Engineer: The target is deoxyribose-phosphate aldolase 1 from Eubacteriales, possibly just one domain of it, and the design is a 73-residue minibinder.

Target sequence: MNITDKNFFDSGTSMGLLTCGLSEDALAGLCREAVRQKKSSVWVFPNMIENARRVLEQSGVSLGTVVSYPLGMDCPEVKIAETEDAADRGATDICVTFNAGAFKSGDIHTMIRELKGCADMAHGKGAKMYLLIETPLITGQQAEDVRILAEGLGADGIVSSQGWTW

Starting design: DDDDDDDDDDEEREEIEEEIEEKLKEIEGEEDEEDIKSSQLDLIDKAEEIYGKDPEKFFKALRRFRRIVEKRR

Structure prediction before any mutation:
Amino acid sequence: MNITDKNFFDSGTSMGLLTCGLSEDALAGLCREAVRQKKSSVWVFPNMIENARRVLEQSGVSLGTVVSYPLGMDCPEVKIAETEDAADRGATDICVTFNAGAFKSGDIHTMIRELKGCADMAHGKGAKMYLLIETPLITGQQAEDVRILAEGLGADGIVSSQGWTW
Amino acid sequence: DDDDDDDDDDEEREEIEEEIEEKLKEIEGEEDEEDIKSSQLDLIDKAEEIYGKDPEKFFKALRRFRRIVEKRR
Repeated sequence: MNITDKNFFDSGTSMGLLTCGLSEDALAGLCREAVRQKKSSVWVFPNMIENARRVLEQSGVSLGTVVSYPLGMDCPEVKIAETEDAADRGATDICVTFNAGAFKSGDIHTMIRELKGCADMAHGKGAKMYLLIETPLITGQQAEDVRILAEGLGADGIVSSQGWTW
Repeated sequence: DDDDDDDDDDEEREEIEEEIEEKLKEIEGEEDEEDIKSSQLDLIDKAEEIYGKDPEKFFKALRRFRRIVEKRR
């Protein structure tokens, strides 16, 4: 089940471009490489969505982004607005970062509000919404509980990462 | 003696937990994926209403739903 790829963004047919300080020219070059390699998706930070779109549109490569990455600590309304903004800019696949703090606090209401709100927002814009789980923050058993909740609230999938490199 | 719990609270909790059990029984009979998804949303809403301050029981209800659905396979 569940958490299967500790480096989802750079696995198989995906290309992750989630590097702090990546210039627009470097991003464009990497997006062209993704097209040349026939990747299925490229993943960028939200401020680079439009730049990536200029290279990726009509190429067959899906444009993915992240919301509240890597900490997942934004309030639900902010995550929902980021999801809306990302979809409006052209992202078709949106990874919303899980609020592990809300989970550990037992804050069920906050988890439901942000998961359902982000899923509904993405779907209303024709985008897919995935829940991103940072593996060091919760156990595999806890991740299963979160997966059940997120899928029940409309998430299109669960992905994992080893967390942000500092 | 630490019997200061209100008996009315205990009965109310048991009645509420029976509502979760009844919902889980309804799910066992459902075959259509849209009905299963709708029932999962209903369960999550009901479990939040009942167990909103009890995350252990909240996720227990969700895990039981998952087990019921998986048994059909």

How does the design sit?

Analyst: Every structure and binding outcome here comes from computation, not experiment. The binder lays its second and third helices across a largely helical, hydrophobic patch. From helix 2, Q40, L41 and I44 cover the target's G152 and L153, while E48 hydrogen-bonds to its H109. From helix 3, P55, F58, F59 and L62 spread over a surface that includes the target's I108, I112, I148 and L149. The binder's R63 and R66 form salt bridges with the target's D145 and E151.

Engineer: Call the best design so far the template. Its Q40 rests against the target's G152. Can a Q40->A candidate out-bind it?

Analyst: No, the prediction is about a tie. Alanine only grazes G152, which suggests that the longer glutamine contributes little there. The template stays.

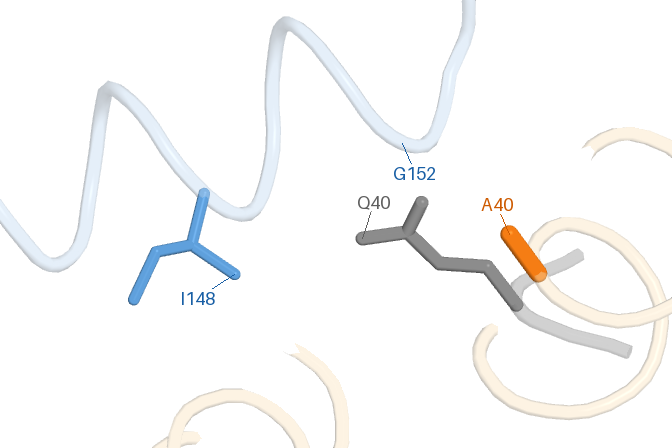
Q40->A beside the target's I148 and G152, with the old side chain gray, the new one orange and target residues blue. Throughout, dashed lines are the polar contacts of just the one model drawn; the text counts only contacts that most of the models share.

Engineer: The binder's R63 pairs with the target's D145. A colleague thinks R63->Y binds more poorly than the template. Is that true?

Analyst: The prediction agrees with your colleague. Tyrosine loses the salt bridge and merely brushes the target's I148. A neutral ring probably cannot replace a positive charge facing an aspartate.

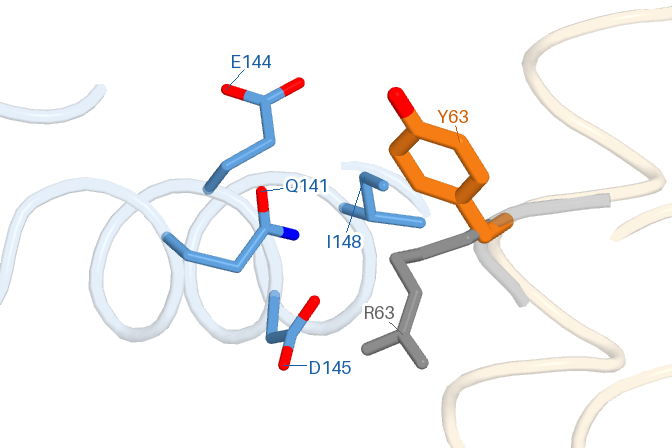
R63->Y with the target's Q141, E144, D145 and I148.

Engineer: The binder's F58 lies against the target's I108, I112 and L149. Does F58->V still hold on as well?

Analyst: No, it is predicted to hold less well. Valine keeps only I108. The binder's E48 gains packing against the target's H109, and F59 against I108, but that does not compensate. Valine seems too short to span the patch that the ring covers.

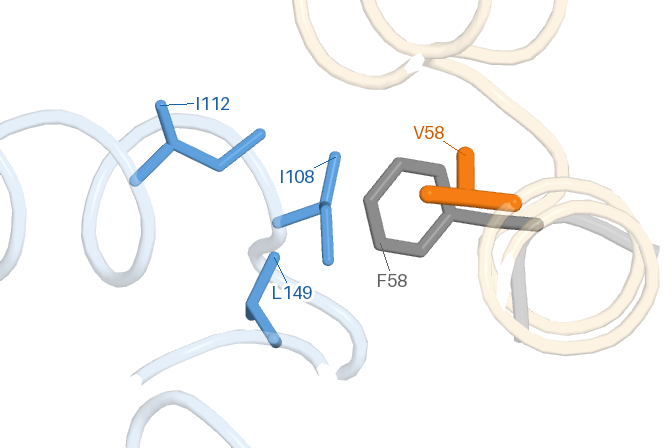
F58->V with the target's I108, I112 and L149.

Engineer: The next candidate combines I44->Q, E48->M and E70->Q. The binder's I44 contacts the target's I112, L149, G152 and L153, E48 meets H109 and I112, and E70 has no steady partner. Is it predicted to improve on the template?

Analyst: No, it is a large step backward. Q44 only skims the target, M48 lies against I108, H109 and I112 without the hydrogen bond, and Q70 stays free. The binder's Q40 gains a hydrogen bond to the backbone of the target's I148. A polar amide on the hydrophobic patch is a plausible cause, but the substitutions cannot be separated.

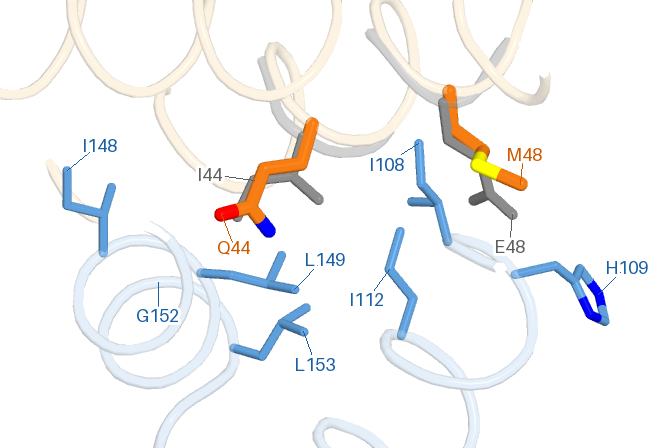
I44->Q and E48->M with target residues including H109, I112, L149 and L153.

Engineer: The binder's Y51, in helix 2, just grazes the target's I108. Does Y51->W retain less affinity than the template?

Analyst: No, predicted affinity is about the same. Tryptophan also only grazes I108, so the bigger ring apparently finds no extra surface to cover. The template is unchanged.

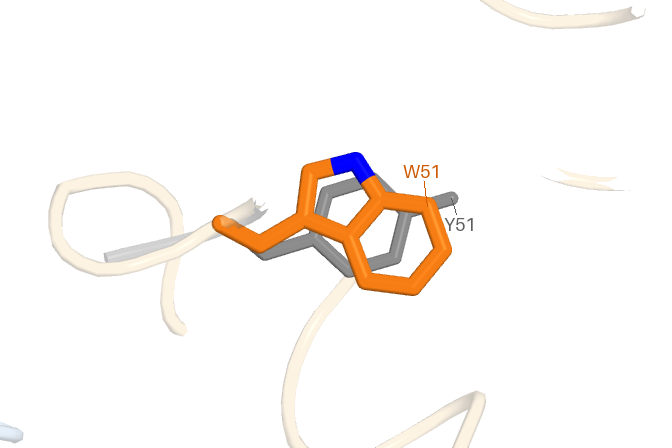
Y51->W, with no target residue near enough to be drawn.

Engineer: Take I44->Q, E48->N and R66->F together. The binder's I44 sits on the hydrophobic patch, E48 bonds to the target's H109, and R66 touches I148 while pairing with E151. Should this combination be avoided?

Analyst: Yes, predicted binding drops sharply. The candidate has no reliable placement on the target, so I cannot describe new contacts. It gives up a hydrophobic side chain and charged partners at once, and no single substitution can take the blame.

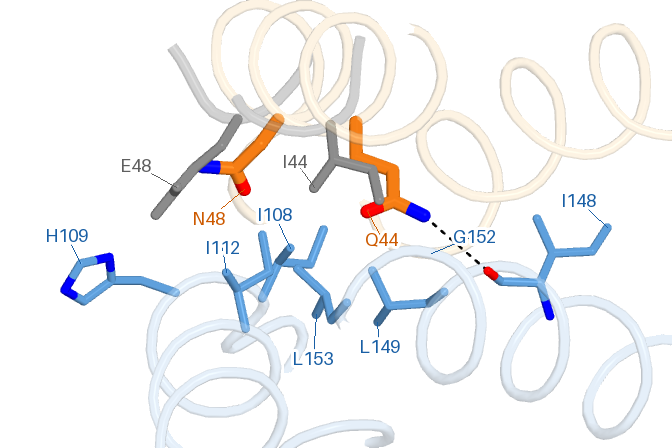
I44->Q and E48->N with target residues including H109, I112, L149 and L153.

Engineer: In helix 3, the binder's L62 nestles against the target's I148 and L149. Can L62->Y out-bind the template?

Analyst: No, it falls far short in the prediction. Tyrosine still touches both and adds a hydrogen bond to the backbone of I148, so the contacts alone don't explain the loss. The ring may be too bulky for a space that suits leucine.

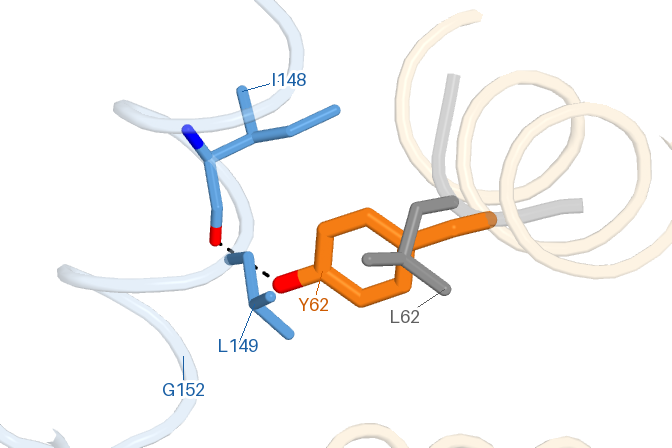
L62->Y with the target's I148, L149 and G152.

Engineer: Now I44->L alone, where the isoleucine reaches the target's I112, L149, G152 and L153. Is my colleague correct that it binds more poorly?

Analyst: Yes, as modelled. Leucine keeps G152 and L153 but loses I112 and L149, and the binder's L41 loses its contact with L153. The two side chains are isomers, so shape appears to matter here as well as hydrophobicity.

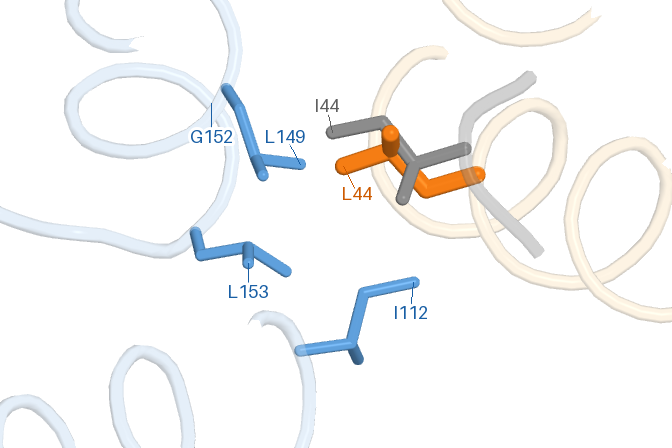
I44->L with the target's I112, L149, G152 and L153.

Engineer: And with I44->Y replacing that same isoleucine on the hydrophobic patch, does the binder hold on as well as the template?

Analyst: No, its predicted hold is weaker. Tyrosine touches the target's L149, G152 and L153 and hydrogen-bonds to the backbone of I148, but it misses I112, and the binder's L41 again comes away from L153. Isoleucine's branching may let it reach I112 while leaving its neighbor seated.

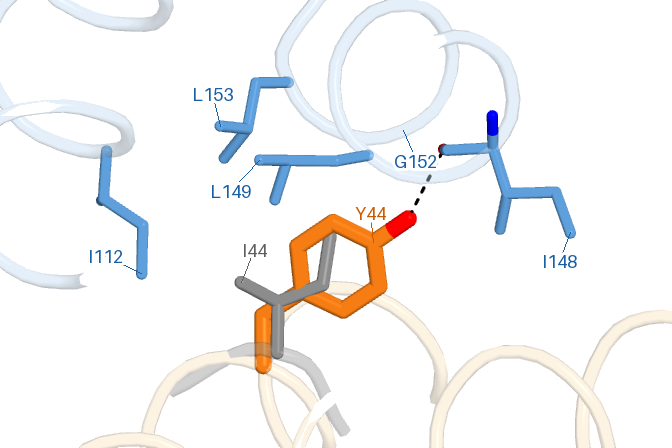
I44->Y with the target's I112, I148, L149, G152 and L153.

Engineer: The binder's E48 hydrogen-bonds to the target's H109 and leans on I112. Is E48->A predicted to be an improvement?

Analyst: No, it is roughly equal, and the template stays. Alanine makes only glancing contact with I108, H109 and I112. The hydrogen bond therefore looks dispensable, perhaps because water competes well for such partners at the edge of an interface.

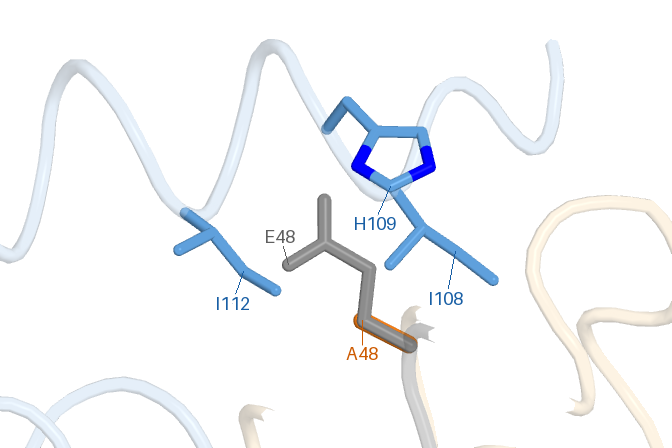
E48->A with the target's I108, H109 and I112.

Engineer: This candidate has D1->S, G52->S and R66->Q. The binder's D1 and G52 are in loops, the first with no steady contact and the second grazing the target's G106 and I108. R66 touches I148 and pairs with E151. Does it retain less affinity?

Analyst: No, it is predicted to have more, and it becomes the template with all three substitutions. S1 stays free, S52 grazes the same residues, and Q66 keeps I148 without the salt bridge. The binder's E48 also gains contact with the target's I108. These small shifts don't clearly explain the gain or say which substitution earns it, but the bridge to E151 is evidently not essential.

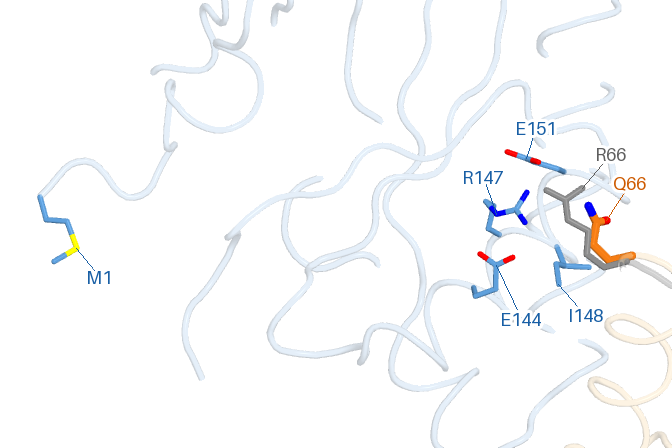
R66->Q with the target's M1, E144, R147, I148 and E151.

Engineer: In this template, F58 still spans the target's I108, I112 and L149. Should F58->N be avoided?

Analyst: Yes, computed binding falls steeply, and the binder no longer settles into a dependable position. Asparagine is both small and polar. Together with the valine result, that suggests this patch needs a large hydrophobic side chain.

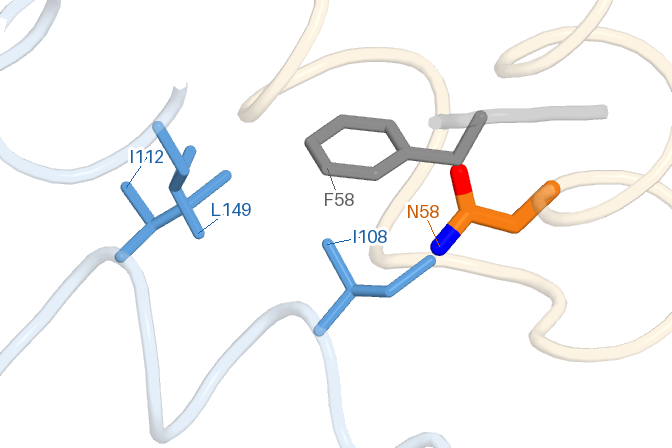
F58->N, laid onto the earlier design's pose, with the target's I108, I112 and L149.

Engineer: The binder's E56, early in helix 3, has no steady contact with the target. Can E56->P out-bind the template?

Analyst: No, they are predicted to be about level, so the template stands. Proline has no steady contact either, though the binder's P55 picks up the target's I108 and E70 forms a salt bridge with R147. Proline is often tolerated in a helix's first turn, which may be why it costs nothing evident.

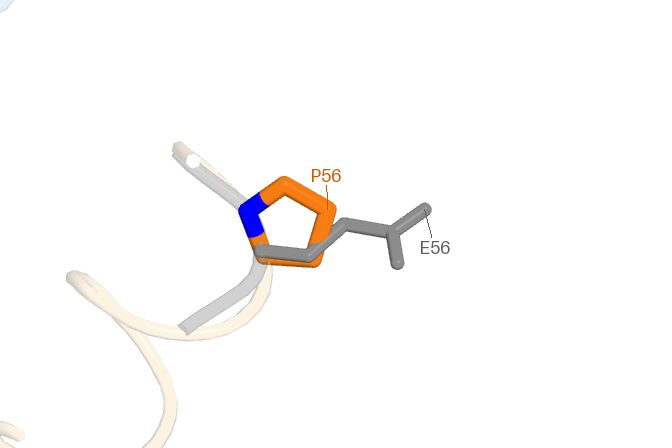
E56->P, with no target residue within drawing range.

Engineer: Consider I44->N, P55->I and F58->S. The binder's I44 and F58 share the target's I112 and L149, while P55 sits against G106 in a target loop. Is my colleague's hunch that this binds more poorly borne out?

Analyst: Yes, by a wide predicted margin, and no trustworthy bound arrangement emerges. Putting small polar residues at both 44 and 58 probably strips away much of the hydrophobic contact. The effect of P55->I cannot be read separately.

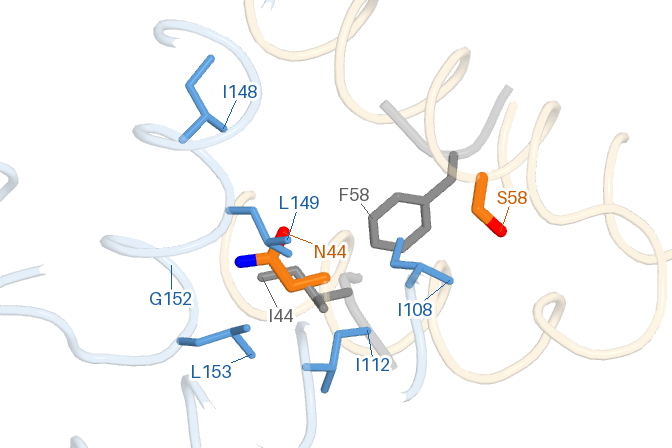
I44->N and F58->S with target residues including I108, I112, L149 and L153.

Engineer: Next come Q40->T, E48->F and F59->Y. The binder's Q40 touches the target's G152, E48 meets I108, H109 and I112, and F59 contacts F103, M111, D145 and L149. Does the candidate hold on as well as before?

Analyst: No, it is predicted to hold much less well. T40 keeps G152, and F48 keeps its neighbors without the hydrogen bond. Y59 retains F103 and D145 but loses M111 and L149, while the binder's L62 loses I148. The added hydroxyl may keep the ring from seating, though either of the other substitutions could contribute.

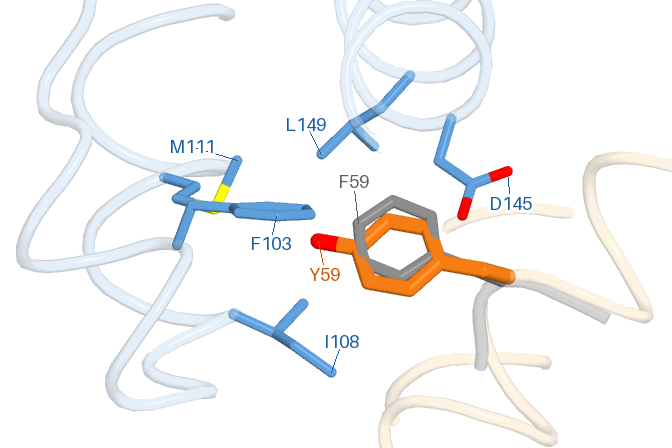
F59->Y with the target's F103, I108, M111, D145 and L149.

Engineer: The binder's A61, in helix 3, makes no steady contact with the target. Is A61->L predicted to improve on the template?

Analyst: Yes, it is an improvement, and it is carried forward into the template. Leucine has no steady target contact either, so the interface doesn't explain the gain. It might fill space between the binder's own helices and steady the neighboring F58 and L62, but that is conjecture.

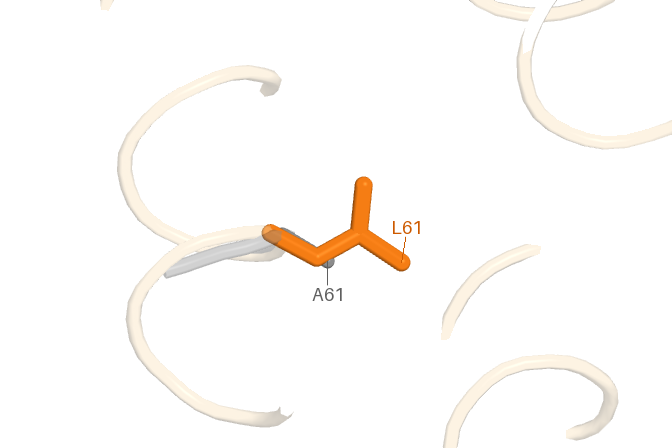
A61->L, with no target residue close enough to appear.

Engineer: Now L41->F, I44->V and Q66->I. The binder's L41 touches the target's L153, I44 covers I112, L149, G152 and L153, and Q66 rests on I148. Does this candidate retain less affinity?

Analyst: Yes, far less in the prediction. F41 keeps L153 and adds the target's K116, and I66 keeps I148, but V44 loses L149 and G152. Reduced coverage at 44 would fit the earlier results there, although this candidate doesn't isolate it.

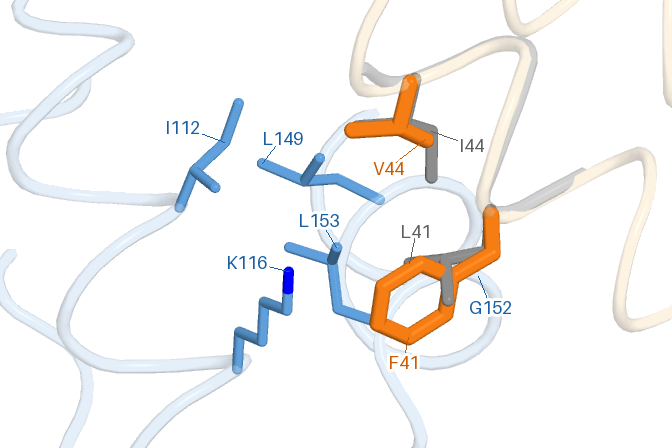
I44->V and L41->F with the target's I112, K116, L149, G152 and L153.

Engineer: What about F58->E, F59->I and R63->E? The binder's phenylalanines cover the hydrophobic surface around the target's L149, and R63 pairs with D145. Should the combination be avoided?

Analyst: Yes, predicted binding drops heavily, and the binder's placement becomes uncertain. In the template's arrangement, E58 would put a charge on hydrophobic surface, I59 would remove a ring, and E63 would face another acid. Any of these could hurt.

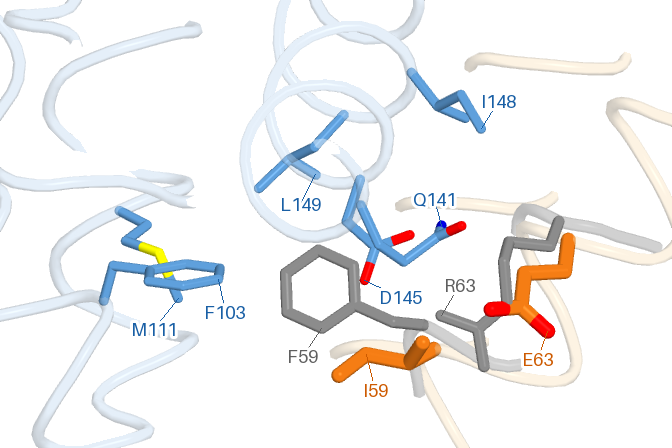
F59->I and R63->E, laid onto the earlier design's pose, with target residues including F103, M111, D145 and L149.

Engineer: The binder's Q66 lies against the target's I148. Can Q66->K out-bind the template?

Analyst: No, the prediction is roughly a tie, so glutamine stays. Lysine keeps I148 and brings its positive charge near the target's R147 without an evident penalty. The contact with I148 apparently tolerates either a neutral or a charged tip.

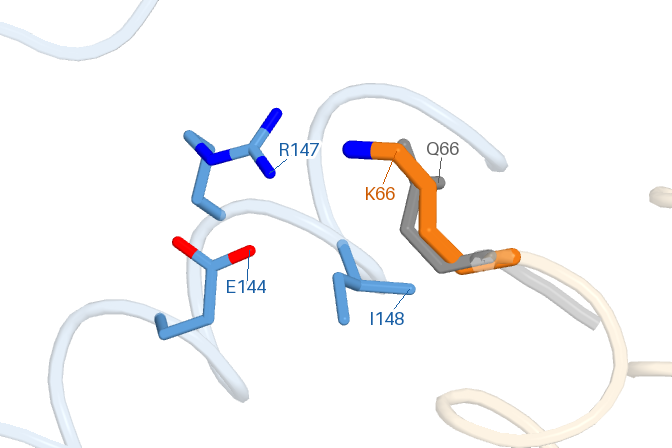
Q66->K with the target's E144, R147 and I148.

Engineer: Which design is best overall?

Analyst: The one carrying D1->S, G52->S, A61->L and R66->Q. It is predicted to bind better than the start, with a confidently modelled interface.

Final design: SDDDDDDDDDEEREEIEEEIEEKLKEIEGEEDEEDIKSSQLDLIDKAEEIYSKDPEKFFKLLRRFQRIVEKRR

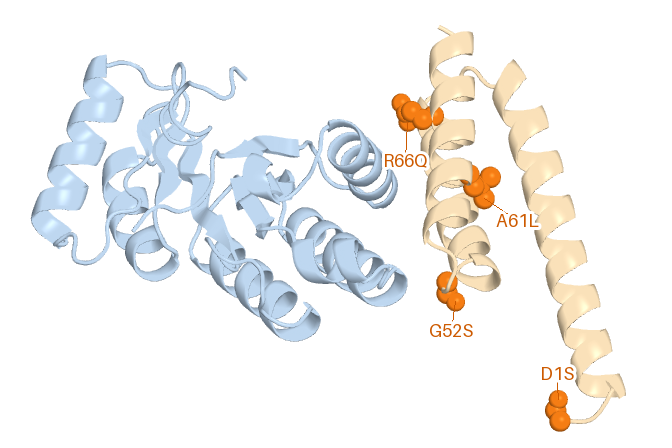
The whole final complex, with the target pale blue, the binder pale orange and side chains that differ from the start as orange spheres.

Engineer: So what does this target want from a binder?

Analyst: The predictions favor well-fitted hydrophobic cover around the target's I108, I112, L149 and L153. On the binder, that means isoleucine at 44, a large nonpolar ring at 58 and leucine at 62, with arginine at 63 facing the target's D145. Phenylalanine at 59 also looks worth keeping, though it is only ever changed in combination.

The binder's 40, 48, 51, 56 and 66 each tolerate at least one alternative. Leucine at 61 is favored without touching the target, and the serines at 1 and 52 and glutamine at 66 are favored as a group. The predictions argue against shrinking 58, reshaping 44, putting polar residues on the hydrophobic patch, or placing tyrosine at 44 or 62, even when it brings a new hydrogen bond.